User: A fatty acid-binding protein offers a binder oily side chains mixed with charged groups and exposed backbone. How does a small helical protein cover the oily parts while satisfying the polar ones? My target is fatty acid-binding protein 1 from Eumeta variegata, and I have a 68-residue minibinder.

Target: MADFAGKLYKYDRSENIEAFLDSINVQGEARAGYINSRPDIKLVNNGDGSFTFDIILGERTISNTFKSGVEFDENMAGIMTTFTVESNKLVQVQKFPSGKVVTITREFSPTELKTVSTVEGWTGSATRYFKAA

Starting binder: MDSEREVAESIKSLFPLSKELAKYARLLERLEELRRAGDEEGARRFREEHEREFREGFEFLQDRLARI

The two are predicted to dock like this:
């Protein structure tokens, strides 16, 4: 992960996003907003055993600071999230109050980031692709 | 366009209802009530009167969804 920390990955494209949104019951303007968003990604190694994962939406940035394998309440929203850092992979498991469990597997390379999202009980997957800036 | 009710139900089904999301859901429900009553001018005025609140609510929801 050290070779990819601090690098900006710019949104490129996605696959099967609509089916993913159906699996978690995201509808209406919320659905359209998600489909039309183009978030950029950065993972920062803080140097103290923690990481900061940034989702960049234009001038807004959504951040999670975490230690690998340690579950926390994401943004005080009741979403219990665990990030696991393994070599060039960042795996995120999100447990929602509804009982839904989303797993997001991110694989970093020098030129791209590939993100695969799955939902417990759903047989499909969604993919988002990003290019290193 | 999609029903404001559908968006409010999406919010409630996926996220715990915070103060910010509850406020946004109420705005959407009020707008839907005006439209169901056929009061399109009232709906337009309500949206204009609360433009900042609708924008802030939408952005808050999008920030939550971006985590997924």
């Amino acid at each position: 992960m050290a070779d990819f920390a601090g690098k900006l990955y710019k949104y490129d494209r996605s696959e099967n996003i609509e089916a993913f949104l159906d699996s978690i019951n995201v509808q209406g303007e919320a659905r359209a907003g998600y489909i039309n968003s183009r978030p950029d990604i950065k993972l920062v190694n803080n140097g103290d055993g923690s990481f900061t994962f940034d989702i960049i939406l234009g001038e807004r940035t959504i951040s999670n600071t975490f230690k690998s394998g340690v579950e926390f309440d994401e943004n005080m929203a009741g979403i219990m999230t665990t990030f696991t850092v393994e070599s060039n992979k960042l795996v995120q498991v999100q447990k929602f109050p509804s009982g839904k469990v989303v797993t997001i597997t991110r694989e970093f390379s020098p030129t791209e980031l590939k993100t695969v999202s799955t939902v417990e009980g759903w047989t499909g997957s969604a993919t988002r692709y990003f290019k290193a800036a | 366009m999609d029903s404001e009710r559908e968006v409010a139900e999406s919010i409630k089904s996926l996220f715990p209802l915070s103060k910010e999301l509850a406020k946004y859901a109420r705005l959407l429900e009020r707008l839907e009530e005006l439209r169901r009553a056929g009061d399109e001018e009232g709906a337009r005025r309500f949206r204009e009167e609360h433009e900042r609140e609708f924008r802030e609510g939408f952005e808050f929801l999008q920030d939550r969804l971006a985590r997924i």

Advisor: It needs nonpolar side chains that fit, with hydrogen-bonding partners placed around them. All the structures and outcomes here are model predictions, untested by experiment. Each design is compared with the parent sequence, the best so far, and a mutation carries forward only if it improves on that.

User: What is the impact of changing the binder's last residue, Ile68, to Lys?

Advisor: Predicted binding strength falls sharply. Ile68 packs against the target's Phe20, Ile24 and Phe96, while its backbone hydrogen-bonds to Tyr34 and Arg128. The Lys design has no reliable pose, plausibly because a charge is costly in such oily surroundings.

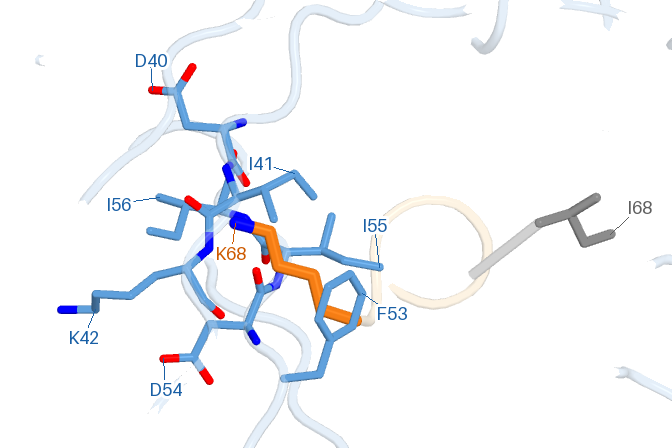
Ile68 to Lys laid onto the parent's pose near target Ile41, Phe53 and Ile55, with the old side chain gray, the new one orange and target residues blue. Each close-up shows one of several predicted models, with close polar atoms joined by dashes; only those that persist from model to model count as bonds in the text.

User: If the parent sequence acquires Glu6 to Gln, in the first helix, which way would binding move?

Advisor: Probably nowhere; the prediction stays about flat. Either residue only grazes the target's Gln27, so the charge seems to matter little in this pose.

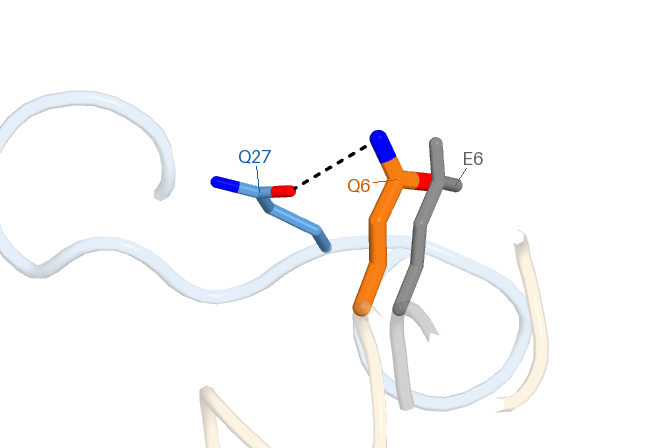
Glu6 to Gln beside target Gln27.

User: Good or bad for binding: Leu14 to Tyr, in the same helix?

Advisor: Bad, by prediction. Leu14 rests against the target's Ile24 and Phe96, and Tyr leaves the placement uncertain. A larger ring with a polar tip may fit poorly there.

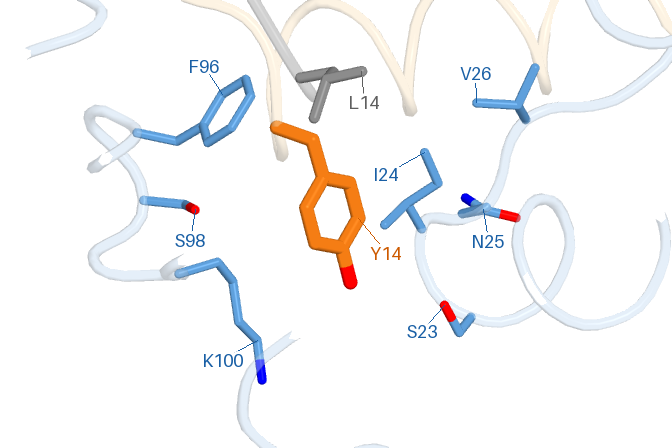
Leu14 to Tyr near target Ile24, Phe96 and Lys100.

User: What does Tyr24 to Trp, in the binder's second helix, do?

Advisor: Predicted binding strength increases, and this design becomes the parent sequence. Neither ring steadily touches the target, so the effect is presumably indirect. Binder Ser13 gains hydrogen bonds with the target's Ile24 backbone and Ser98, and binder Glu6 settles against Gly28, while binder Val7, Pro16 and Gln62 lose some packing.

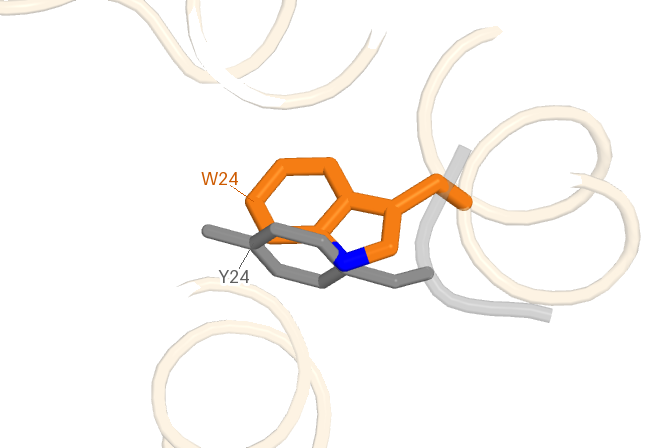
Tyr24 to Trp, with the old binder laid onto the new pose and no target residue close enough to draw.

User: Suppose this parent takes Glu6 to Gln. Where does binding go?

Advisor: Far downward, most likely. Both residues pack against the target's Gln27 and Gly28, though binder Leu14 loses contact with target Lys100. That hardly explains so large a drop, but a mutation that is neutral in one parent evidently need not be in another.

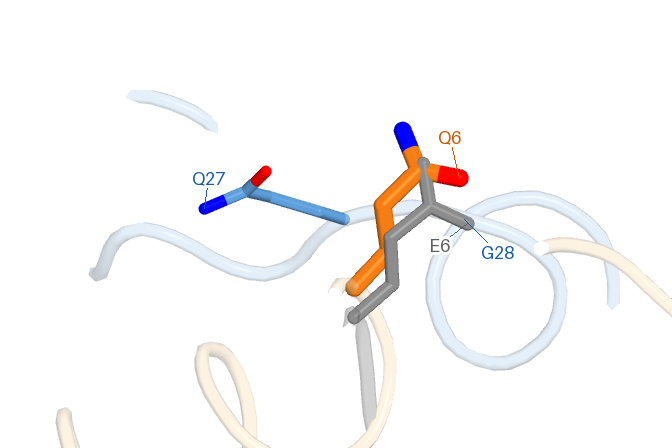
Glu6 to Gln beside target Gln27 and Gly28.

User: Is Ser13 to His, in the first helix, good or bad?

Advisor: Very bad, in the model. Ser13 hydrogen-bonds to the backbone of target Ile24; His keeps the backbone bond to target Ser98 but otherwise just leans on Asn25. Binder Phe58 and Leu61 also leave target Ala30, suggesting that the bulkier ring shifts the binder.

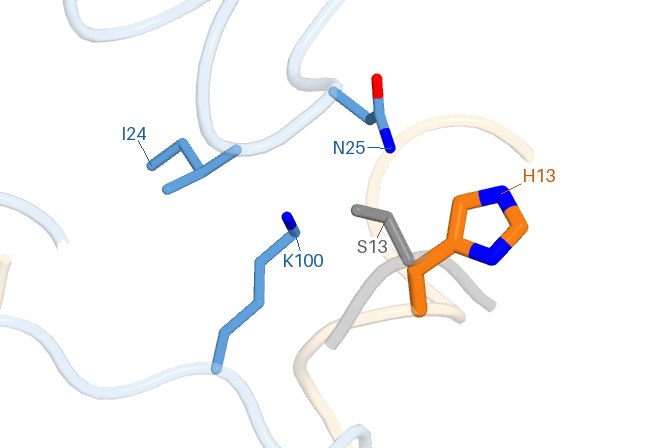
Ser13 to His near target Ile24, Asn25 and Lys100.

User: How does Arg44 to Glu, in the third helix, affect binding strength?

Advisor: It is predicted to increase, so Glu44 joins Trp24 in the parent sequence. Neither residue makes a lasting target contact, and binder Leu14 actually loses its packing on target Lys100. The charge reversal might suit the binder's own fold, but the contacts offer no explanation.

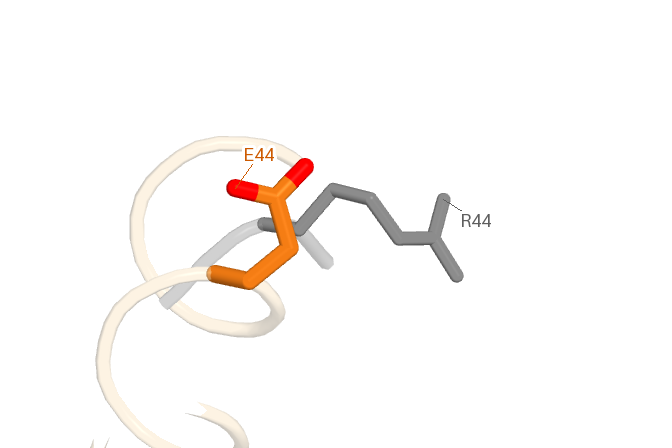
Arg44 to Glu, with no target residue near enough to show.

User: Which direction would Phe15 to Tyr, in the loop after the first helix, take binding?

Advisor: Steeply downward, the model suggests. Phe15 lies against the target's Gly78, Ile79, Phe96 and Pro97. Tyr loses Gly78, and binder Arg64 loses its hold on target Ala77 and Ile79. The added hydroxyl seems hard to accommodate in this nonpolar patch.

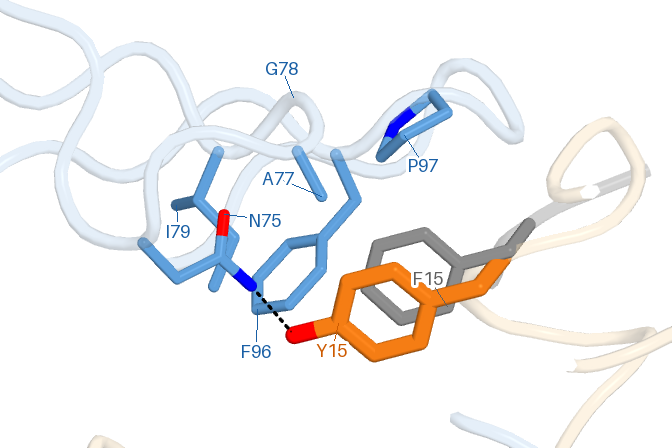
Phe15 to Tyr among target Gly78, Ile79, Phe96 and Pro97.

User: Good or bad: Leu14 to Pro?

Advisor: Very bad, as computed, with no dependable pose. In this parent, Leu14 packs on target Phe96 and forms a backbone-to-backbone hydrogen bond with Ser98. Pro lacks Leu's reach and an amide hydrogen, and it probably distorts the end of the helix.

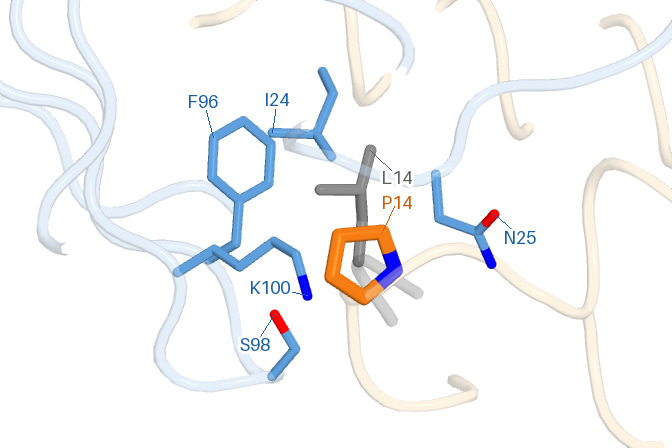
Leu14 to Pro laid onto the parent's pose, near target Ile24, Phe96 and Ser98.

User: What is the effect of Phe15 to His?

Advisor: Predicted binding strength drops greatly. The model cannot place this design with confidence, whereas Phe nestles against target Ile79, Phe96 and Pro97. Taken with Tyr, this suggests that the patch prefers a ring without polar atoms.

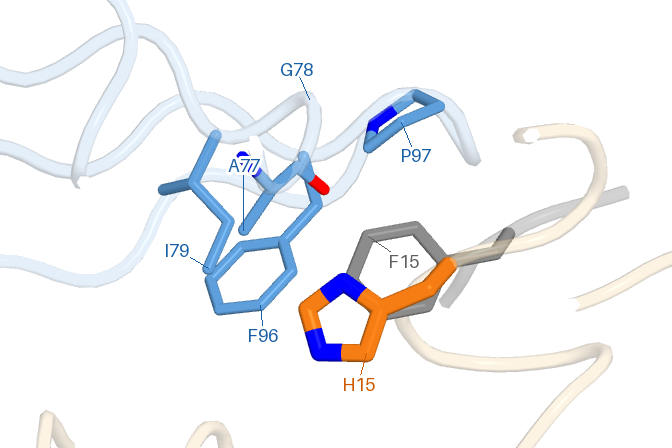
Phe15 to His near target Ile79, Phe96 and Pro97.

User: If the parent acquires Leu61 to Met, in the third helix, how would binding move?

Advisor: Strongly downward, most likely. Both side chains touch target Ala30. Binder Arg67 and Ile68 gain contacts, but binder Ser13 and Leu14 lose their hydrogen bonds to target Ile24 and Ser98. Perhaps the longer, more flexible Met seats the helices differently.

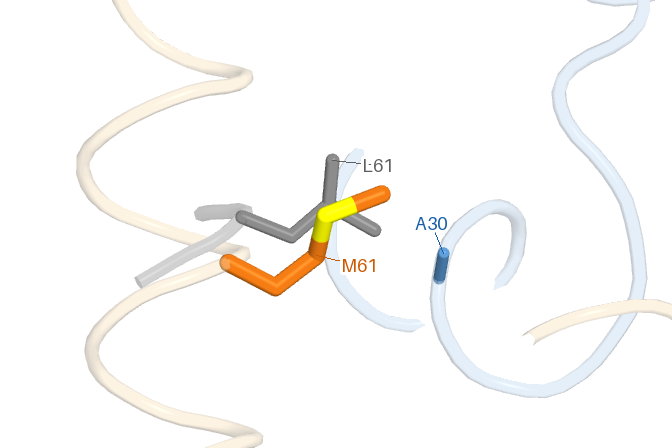
Leu61 to Met beside target Ala30, with the old binder laid onto the new pose.

User: Is Leu14 to Thr good or bad?

Advisor: The prediction is very bad. No convincing pose emerges to preserve Leu's contacts with target Phe96 and Ser98. Thr is shorter, polar and less suited to helices. Together with Tyr and Pro, it points to a need for Leu's size and nonpolar shape.

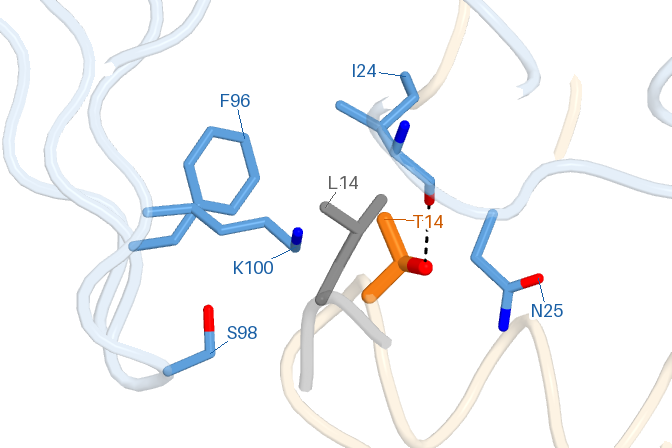
Leu14 to Thr near target Ile24, Phe96 and Ser98.

User: What does Leu17 to Gly, in the loop after the first helix, do to binding?

Advisor: Modelled binding strength increases, and Gly17 enters the parent sequence. Neither residue holds a target contact. Binder Arg67 trades packing on target Glu74 for packing and a hydrogen bond with Asn75, while binder Phe15 leaves Gly78. Gly may let the loop turn more easily, though the contacts don't establish that.

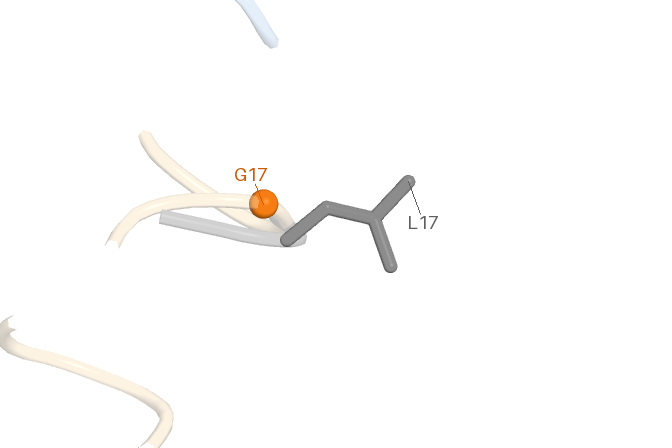
Leu17 to Gly, with no target residue within drawing distance.

User: Where would binding go with Phe58 to Trp, in the third helix?

Advisor: A long way down, by prediction. Trp covers target Glu29 and Ala30 as Phe does, and binder Arg67 and Ile68 add packing. However, binder Leu61 leaves Ala30, and binder Ser13 loses the hydrogen bonds it makes to target Lys100 in this parent. The bigger ring may displace its neighbours.

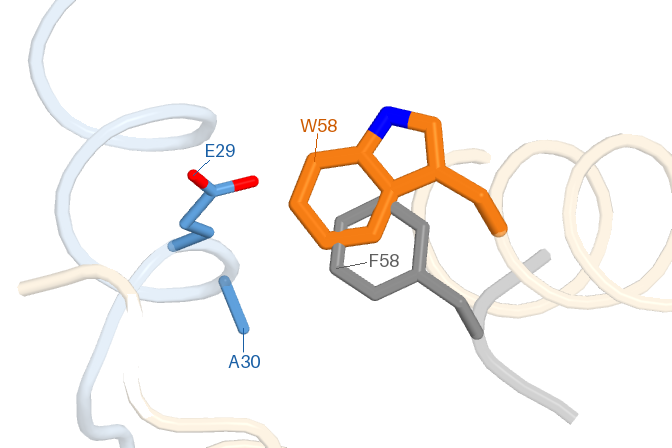
Phe58 to Trp against target Glu29 and Ala30.

User: Good or bad for binding: Glu6 to Leu?

Advisor: Very bad, according to the model. Leu still packs on target Gln27 and Gly28, and binder Val7 gains contacts, but the binder's Ser13 and Leu61 let go of target Lys100 and Ala30, respectively. With the later Gln result, this hints that the carboxylate matters once Trp24 is present, although no salt bridge shows why.

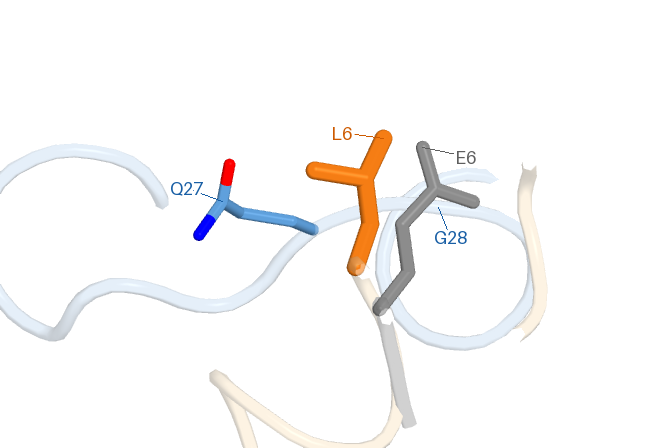
Glu6 to Leu beside target Gln27 and Gly28.

User: What is the impact of changing the binder's Arg64, in the third helix, to Met?

Advisor: Predicted binding strength decreases greatly. Arg64 packs on target Ala77 and Ile79 and hydrogen-bonds to the Ala77 backbone. Met keeps the packing without the bond, and binder Ser13 loses its bonds to target Ile24 and Lys100. Arg's polar tip apparently helps fix the pose.

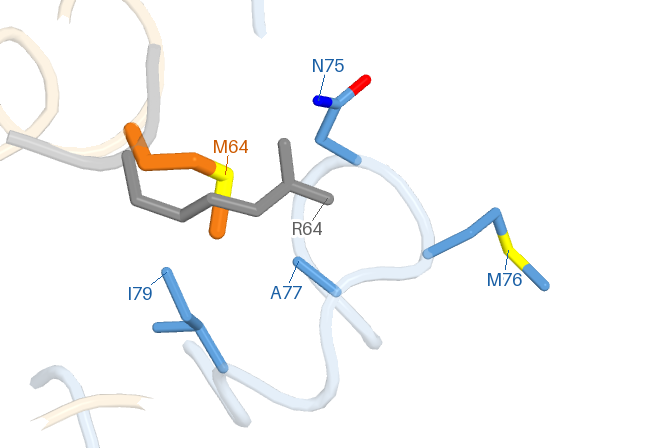
Arg64 to Met near target Met76, Ala77 and Ile79.

User: And if the binder's Arg64 goes to Ala, which way does binding move?

Advisor: Far downward, most likely. Ala makes no stable target contact, giving up both the packing and the hydrogen bond. Binder Phe60 moves onto target Ala77, but that evidently does not compensate.

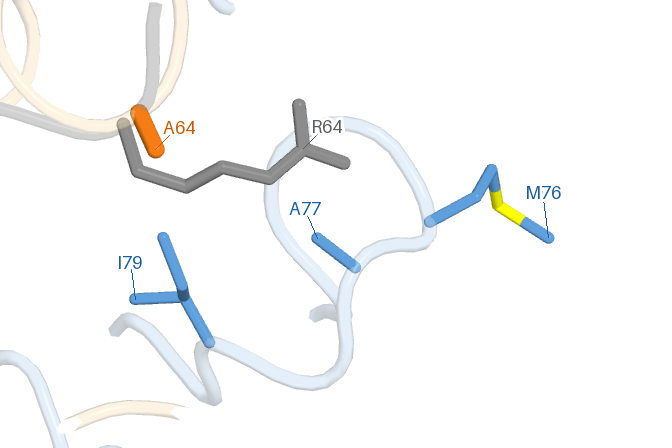
Arg64 to Ala near target Met76, Ala77 and Ile79.

User: Is Ile68 to Met good or bad?

Advisor: Neither, as predicted, so Ile stays. Met keeps the packing on target Phe20 and Phe96 and the backbone bonds to Tyr34 and Arg128. It adds packing on Ile24 and Tyr34, while binder Arg67 loses target Ile79. Set beside Lys, this suggests that nonpolar character matters more here than exact shape.

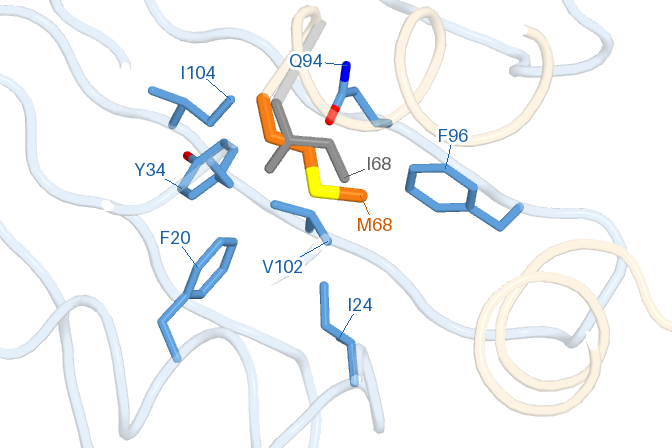
Ile68 to Met among target Phe20, Ile24, Tyr34 and Phe96.

User: How does changing the binder's Trp24 back to Tyr affect binding?

Advisor: Computed binding strength falls sharply. Neither residue has a steady target contact, yet binder Ser13 gives up target Ile24 and Lys100 for Asn25, its partner in the starting design. This supports the idea that Trp positions the first helix from within the binder.

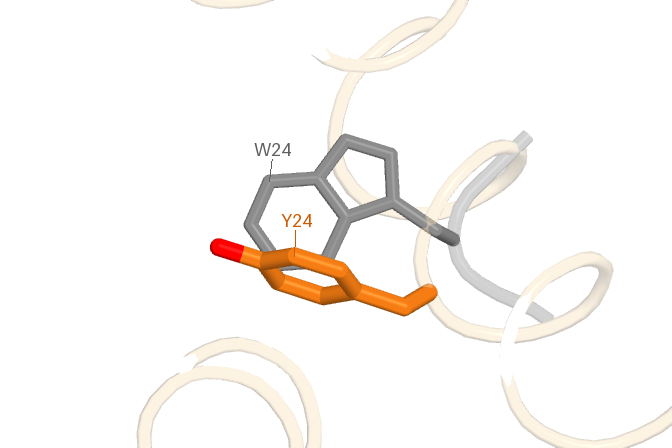
Trp24 to Tyr, with the old binder laid onto the new pose and no target residue close enough to draw.

User: Which design comes out best, and what does this target want?

Advisor: The best combines Leu17 to Gly, Tyr24 to Trp and Arg44 to Glu. It is predicted to bind far better than the start, with a confidently modelled interface.

Final binder: MDSEREVAESIKSLFPGSKELAKWARLLERLEELRRAGDEEGAERFREEHEREFREGFEFLQDRLARI

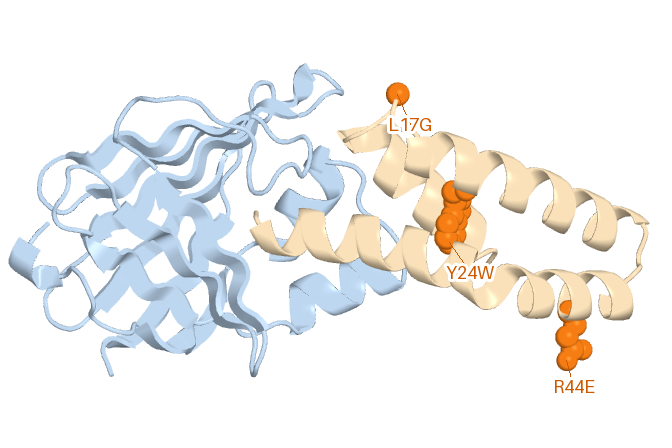
The final complex, with the target pale blue, the binder pale orange and the side chains that differ from the start as orange spheres.

The predictions favor nonpolar side chains around the target's Phe96: Leu at binder position 14, Phe at 15, and Ile or Met at 68, which also reaches target Phe20. Binder Phe58, Leu61 and Leu65 cover target Ala30.

Around these, they favor well-placed polar groups: a small Ser at binder position 13 for target Ile24 and Lys100, Arg at 64 for the Ala77 backbone, and Glu at 6 beside Gln27 and Gly28. Binder Asp63 and Arg67 form salt bridges with target Arg60 and Glu74, though no mutation probes them.

The predictions disfavor a positive charge at binder position 68, polar rings at 15, Tyr, Pro or Thr at 14, extra bulk at 13 or 58, Met at 61, and loss of Arg64's polar tip. Every predicted gain comes from a position with no steady target contact, so they favor keeping the contact residues and tuning the scaffold that holds them.